The target is the biotin carboxyl carrier protein subunit of a bacterial acetyl-CoA carboxylase.

Target sequence: MRKEKEPGYLNIDSTLYKTRLSPKYENRKPYEPVNPNLVRSYIPGTIIEVLVQAGQKVNPGDDLLVLDAMKMKNLIKCRIKGKIKKVNVSPGDKVSKGEILIETDPEL

Starting minibinder sequence: SMEDELQKIANLLNDLILYEPEEFEDLMVEFMEGNWKDVKFWKRLYKKFKKKYKKFKGKSKKIAKILKKVMRTVKKIIKQQ

Here is the predicted structure of the unmutated complex.
Amino acid sequence: MRKEKEPGYLNIDSTLYKTRLSPKYENRKPYEPVNPNLVRSYIPGTIIEVLVQAGQKVNPGDDLLVLDAMKMKNLIKCRIKGKIKKVNVSPGDKVSKGEILIETDPEL
Amino acid sequence: SMEDELQKIANLLNDLILYEPEEFEDLMVEFMEGNWKDVKFWKRLYKKFKKKYKKFKGKSKKIAKILKKVMRTVKKIIKQQ
């Protein structure tokens, strides 16, 4: 079995090119795989309302929070069925693109 | 008002992202970061939504219906400029 080669790829198929995706200039942001259990902001903005709390049961389409971005209110909705694990934000918080807002525990 | 139409587009895009996040998150970013006073921006955005509509028309009535509403709203903005 081969060692991991520079620039860090493996021959195990579906994971090979993820280890290669760490270029020398990656110090801008760490590479993170998509995690559907995390609700991230896709735009920067200010949290106006938080409509759920930890432990609350949720279904796809349920309202989670309101984000004010560029003078528009963005109603962020849940994509999964399950429970709210953790709410990482409060009204008034300023958030960046990609910031984790809510963590969920999906029902399998 | 222009603010009402922008809010409607944002709401409809959030609905689209709920169903197909990988298809529509980049469009939401493009919408939010675009020059809303530039009719060329809106015409470009309309074409992108029309392409998505053609893609989903035979696959999802729900997504296609939302896309039709977005396109109508964008066309209204273009007409007002």

Every statement about binding here is inferred from computed structures, with nothing measured.

## Mutant 1

What does A10->V/W36->R do? A10 sits in the binder's helix 1 and W36 in a loop, with contacts unknown because the starting design cannot be placed reliably on the target.

Prediction: Affinity rises, and this becomes the running best. V10 rests against target M72 and N74, while R36 grazes M70 and M72. Valine's larger nonpolar surface may suit the methionine, though either substitution could be responsible.

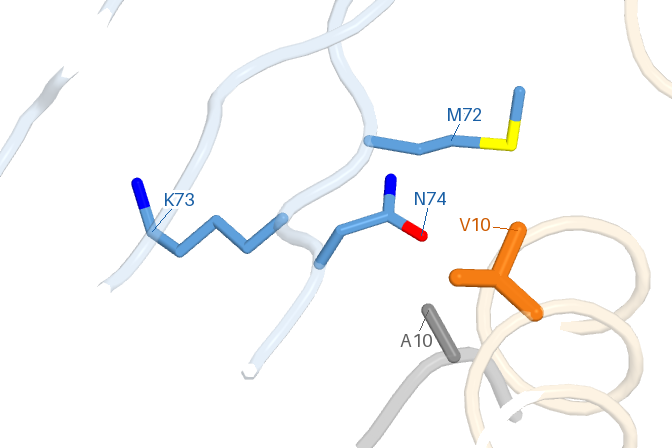
A10->V near target M72, K73 and N74, with the old side chain gray, the new one orange and target residues blue. In every panel, a dashed line is a polar contact in that particular model; the description keeps to bonds found in a majority of the models.

## Mutant 2

How does P21->I/R36->Y fare? P21, in helix 2, lies against target R79, and loop residue R36 brushes M70 and M72.

Prediction: Affinity falls, and no reliable binding mode remains. Proline may shape the start of helix 2, or tyrosine may be a poor substitute for the flexible arginine.

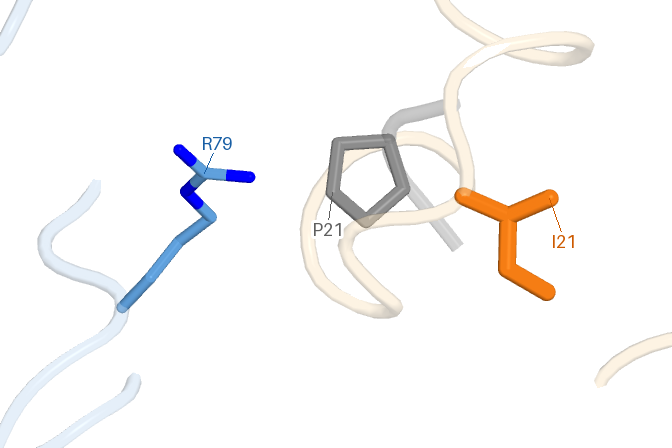
P21->I overlaid on the earlier pose, beside target R79.

## Mutant 3

What follows from Q7->V/N11->E in helix 1? Q7 hydrogen-bonds to the backbone of target K73, and N11 lightly touches the same lysine.

Prediction: There is a large fall in affinity, and the binder's placement becomes uncertain. Valine's side chain cannot hydrogen-bond, a plausible cause, although E11 may contribute.

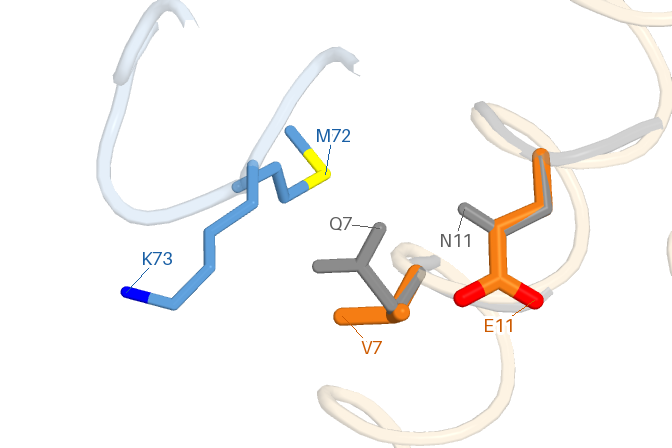
Q7->V/N11->E overlaid on the earlier pose, near target M72 and K73.

## Mutant 4

Does V10->T/E22->K matter? V10 meets target M72 and N74, while E22, in helix 2, has no lasting contact.

Prediction: Affinity holds about level, and mutant 1 stays the running best. T10 keeps valine's partners, probably because the two share a branched shape, and K22 stays free. Binder M28 picks up target I43, as binder M32 moves from I43 to M70.

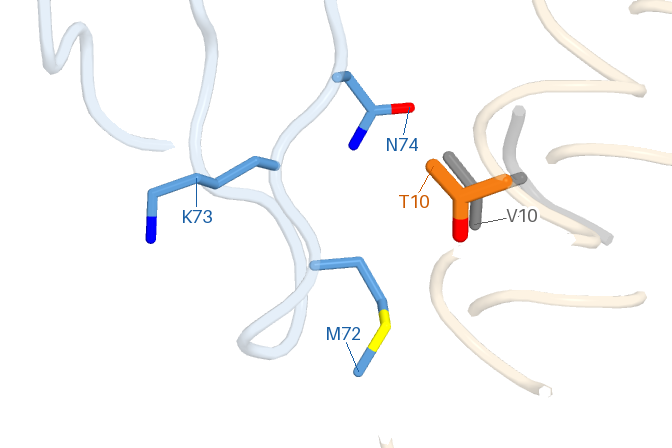
V10->T beside target M72, K73 and N74.

## Mutant 5

What about I17->W/E25->L? I17 in helix 1 and E25 in helix 2 both lean on target Y42.

Prediction: Affinity falls, leaving no dependable model of the complex. Tryptophan may crowd the tyrosine, and leucine removes a negative charge from the neighborhood of target R79.

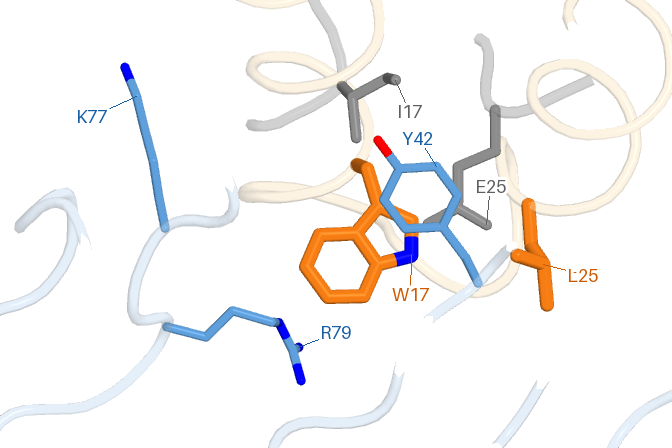
I17->W/E25->L with target Y42, K77 and R79.

## Mutant 6

Where does L18->V/E20->Y lead? L18, in helix 1, contacts target G61, K77 and R79, whereas loop residue E20 has no steady partner.

Prediction: Affinity rises sharply, giving a new running best. V18 keeps G61 and K77 but lets go of R79, and Y20 forms no lasting contact. A shorter side chain may let the helix settle better, or Y20 may act indirectly; the contacts do not explain a gain this large.

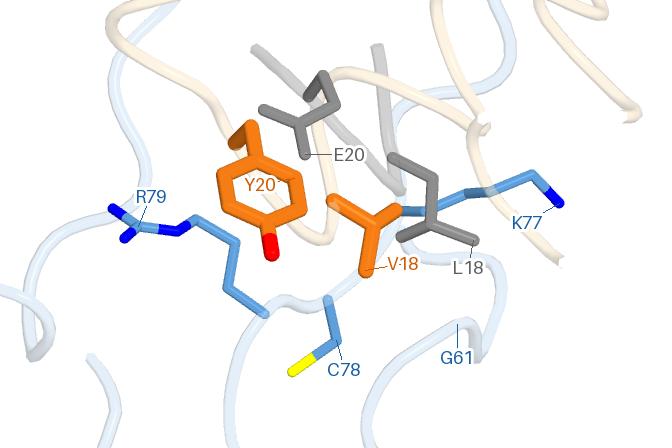
L18->V/E20->Y near target G61, K77, C78 and R79.

## Mutant 7

How does helix 2 take E22->Y/F31->W? E22 now skims target V34, and F31 sits against M72.

Prediction: The pair lowers affinity. Y22 meets V34 more fully and W31 retains M72, so the contacts offer no clear cause.

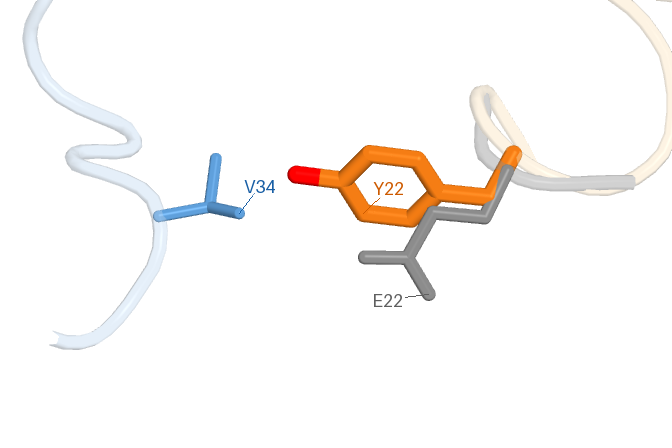
E22->Y beside target V34.

## Mutant 8

What is the effect of D15->E/M28->I? D15, in helix 1, grazes target K77, and M28, in helix 2, rests on Y42.

Prediction: Affinity goes up, and both substitutions enter the running best. Each keeps its contact, while binder M32 loses target I43. Glutamate suits helices better than aspartate, and compact isoleucine may fit Y42 more neatly, but their effects cannot be separated.

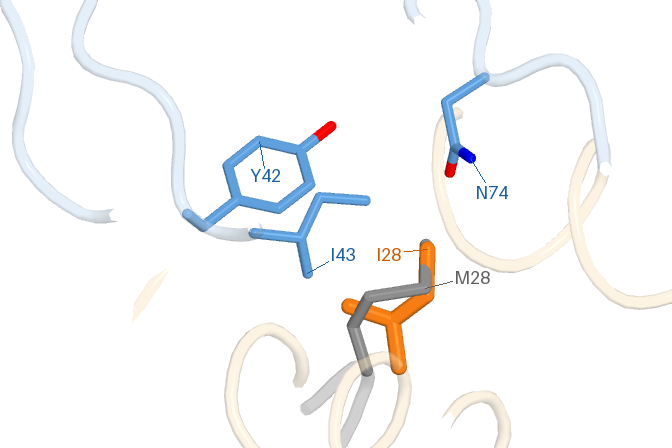
M28->I among target Y42, I43 and N74.

## Mutant 9

What happens with V10->M/I28->V/E33->A? V10 touches target M72 and N74, I28 touches Y42, and E33, in helix 2, has no consistent partner.

Prediction: Affinity falls steeply. All three positions keep their contact pattern. Binder N14 gains a hydrogen bond to the target L75 backbone and M32 reaches I43 and A69, but binder V18 leaves G61 and E25 loses a salt bridge to R79. The longer M10 may be nudging the helices out of place.

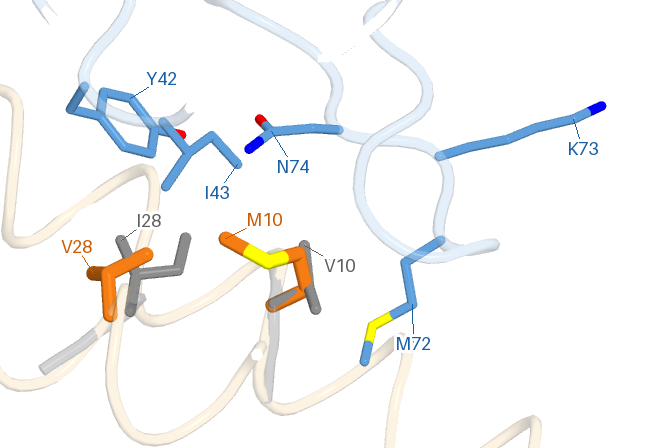
V10->M/I28->V near target Y42, I43, M72, K73 and N74, with the old binder overlaid on the new pose.

## Mutant 10

How does E15->Q/I28->A/M32->L compare? E15 brushes target K77; in helix 2, I28 contacts Y42 and M32 contacts M70 and M72.

Prediction: Affinity rises, and this mutant takes over as the running best. Q15 and A28 keep their partners, while L32 adds target I43. Binder V29 gains Y42 and I43 and E33 gains M70, though F31 leaves M72. Alanine may let helix 2 approach more closely while leucine fills the hydrophobic patch.

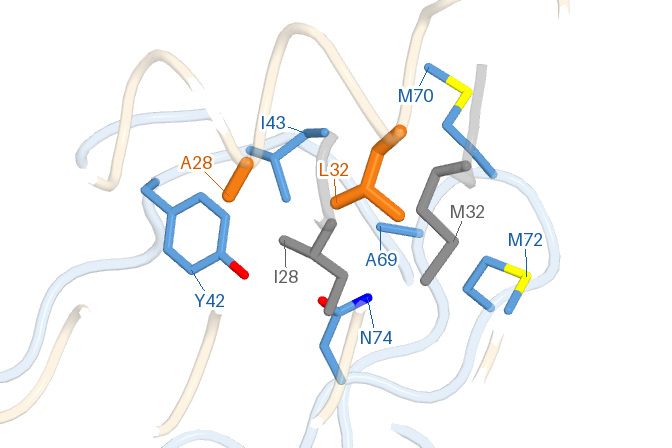
M32->L/I28->A with target Y42, I43, A69, M70, M72 and N74.

## Mutant 11

Does W42->Q make a difference? This binder tryptophan sits in helix 3, with no persistent target contact.

Prediction: The substitution raises affinity and is carried forward. Q42 also stays off the target. Binder R36 gains a hydrogen bond to the target M70 backbone, while binder L6, V29 and E33 lose their close contacts with M72, I43 and M70, respectively. The benefit appears indirect, perhaps arising from how the binder's helices sit together.

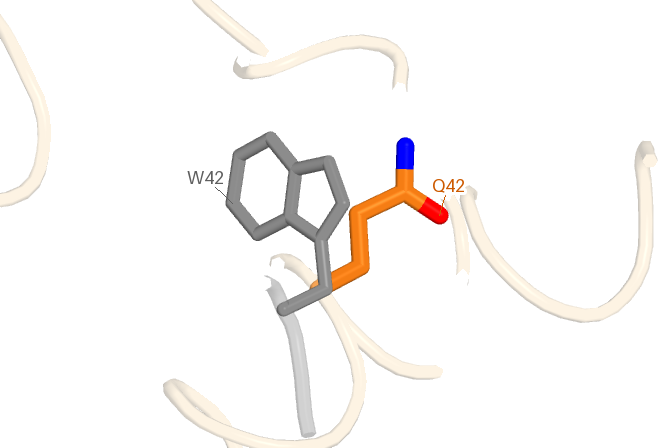
W42->Q, with no target residue close enough to draw.

## Mutant 12

What comes of Q15->D/V18->Y in helix 1? Q15 lightly touches target K77, and V18 lies against G61 and K77.

Prediction: Affinity falls. The pose shifts, with Y18 keeping both partners, reaching R79 and hydrogen-bonding to G61 and R79; D15 still grazes K77. Binder L6, N14 and I17 also add contacts. The bulky ring may force a less favorable position despite these additions, and aspartate may weaken the helix.

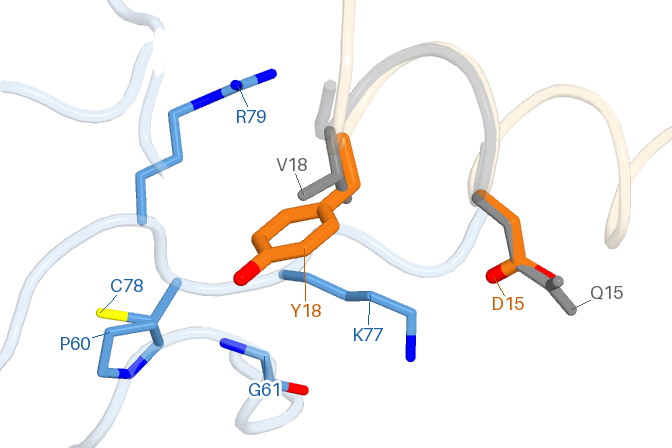
V18->Y/Q15->D near target P60, G61, K77, C78 and R79, with the old binder overlaid on the new pose.

## Mutant 13

How about D26->N/A28->G in helix 2? D26 has no stable contact, while A28 rests on target Y42.

Prediction: Affinity drops. N26 remains unengaged, and G28 only skims Y42. Glycine removes the methyl group that met the ring and tends to loosen helices, making it the likelier cause.

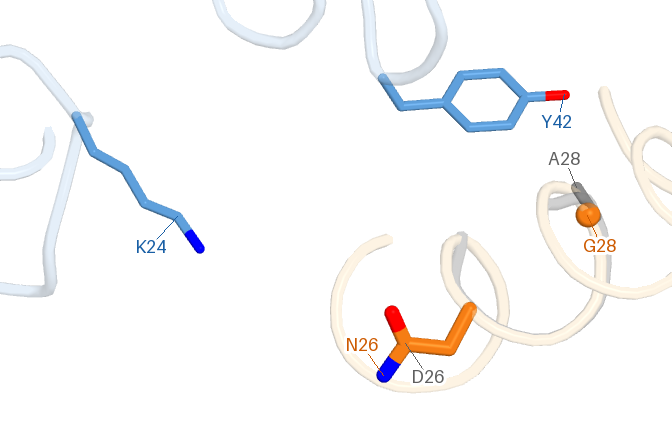
A28->G/D26->N with target K24 and Y42.

## Mutant 14

What does Q7->D/L32->N/R36->F bring? Q7 contacts target M72 and K73, hydrogen-bonding to the K73 backbone. L32 meets I43, M70 and M72, and R36 touches M72 and hydrogen-bonds to the M70 backbone.

Prediction: Affinity falls a long way, and the binder no longer docks convincingly. Both backbone hydrogen bonds are probably lost, and polar asparagine is ill suited to the hydrophobic patch.

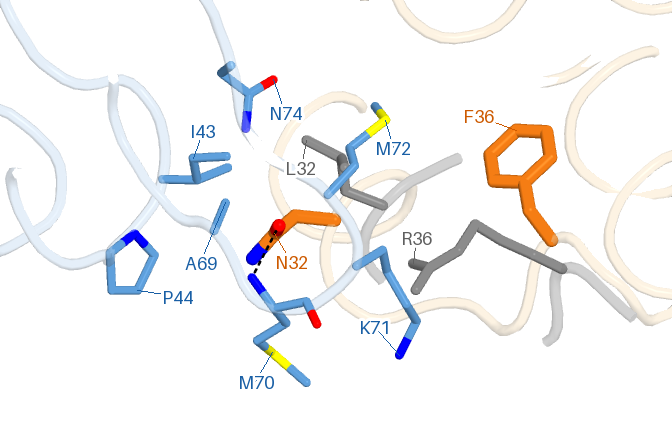
L32->N/R36->F with target I43, P44, A69, M70, K71, M72 and N74.

## Mutant 15

What results from I17->V/E22->H/E25->M? I17 and E25 lie against target Y42, and E22 currently has no steady partner.

Prediction: A large drop in affinity follows. V17 loses Y42 and merely brushes R79, M25 keeps Y42, and H22 stays free. Binder L32 trades target M70 for N74, and L6 gains M72. Valine seems too short to reach the tyrosine, and losing two negative charges may also hurt near R79.

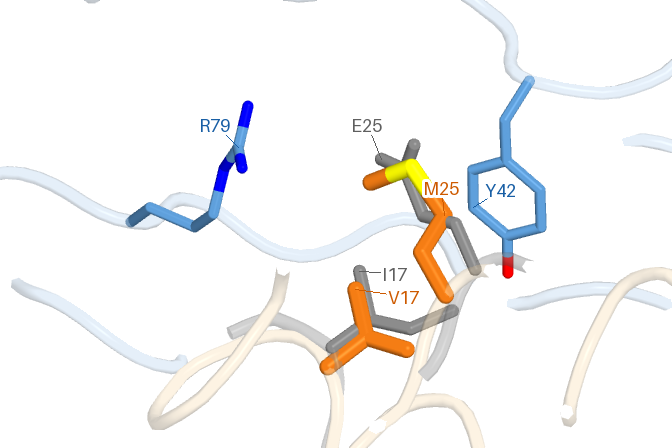
E25->M/I17->V beside target Y42 and R79.

## Mutant 16

How does helix 2 respond to A28->Q/E33->D? A28 contacts target Y42, and E33 grazes I43 and M70.

Prediction: Affinity declines. Q28 keeps Y42 and hydrogen-bonds to target N74, but binder N14 loses its own bond to N74. D33 brushes only M70, and binder V18 gains P60. Glutamine may simply displace an existing bond while adding bulk.

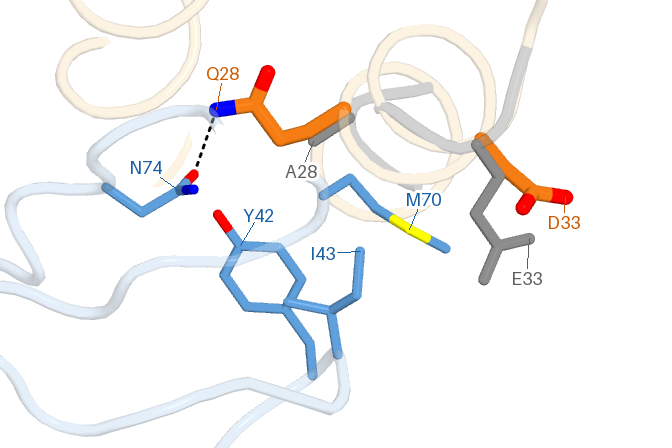
A28->Q/E33->D near target Y42, I43, M70 and N74.

## Mutant 17

What is the outcome of L6->K/Q7->L in helix 1? L6 skims target M72, while Q7 contacts M72 and K73 and hydrogen-bonds to the K73 backbone.

Prediction: Affinity falls. K6 still grazes M72, but L7 keeps only M72. Added contacts from binder N14, Q15 and E33 apparently do not compensate. As in mutant 3, losing glutamine's backbone bond is a likely cause.

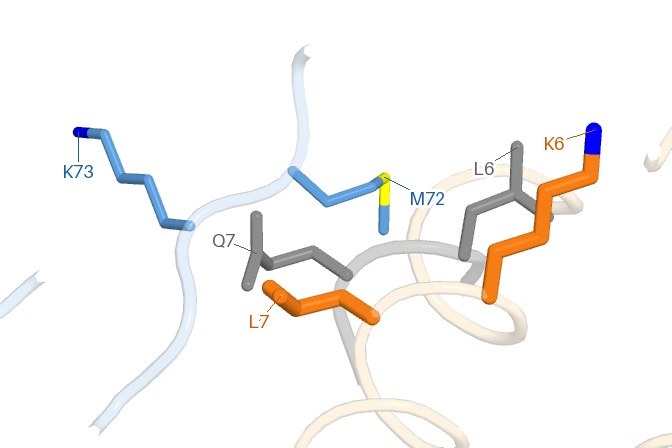
Q7->L/L6->K beside target M72 and K73.

## What the target favors

Mutant 11 is the overall best, with a confidently modelled interface and predicted affinity far above the start. It carries A10->V/D15->Q/L18->V/E20->Y/M28->A/M32->L/W36->R/W42->Q.

Final sequence: SMEDELQKIVNLLNQLIVYYPEEFEDLAVEFLEGNRKDVKFQKRLYKKFKKKYKKFKGKSKKIAKILKKVMRTVKKIIKQQ

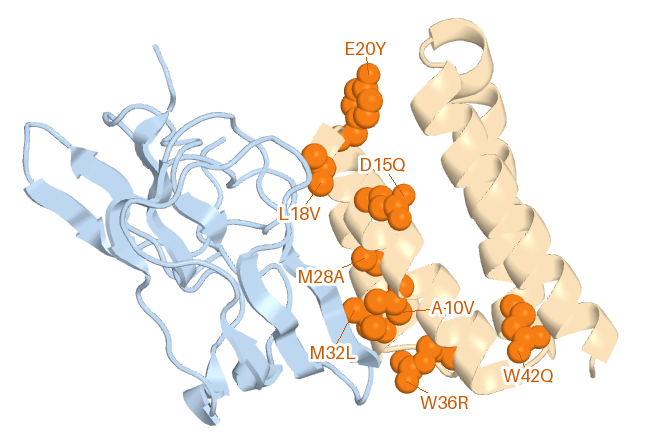
The final complex, with the target pale blue, the binder pale orange and side chains that differ from the start as orange spheres.

The predictions favor two helices laid across target Y42, I43 and the stretch from M70 to R79. In helix 1, they favor Q7 for its bond to the target K73 backbone, and a small branched residue at position 10, valine or threonine, against M72 and N74. Binder N14 hydrogen-bonds to target Y42 and N74 and touches L75, though it was never varied. Compact V18 suits target G61 and K77.

Binder I17, E25, A28 and V29 surround target Y42, with alanine offering a small nonpolar contact, while P21 meets R79. Hydrophobic L32 covers target I43, M70 and M72, and R36 supplies a hydrogen bond to the M70 backbone. Away from the interface, glutamine is favored over tryptophan at binder position 42.

The predictions argue against replacing Q7 or the I17 and E25 pair, and against bulk at 10 or 18, glycine or glutamine at 28, asparagine at 32 and aromatics at 36. These cautions come from combined substitutions, so individual blame is uncertain. Extra contacts alone are a poor guide, since several mutants gain them while predicted affinity falls.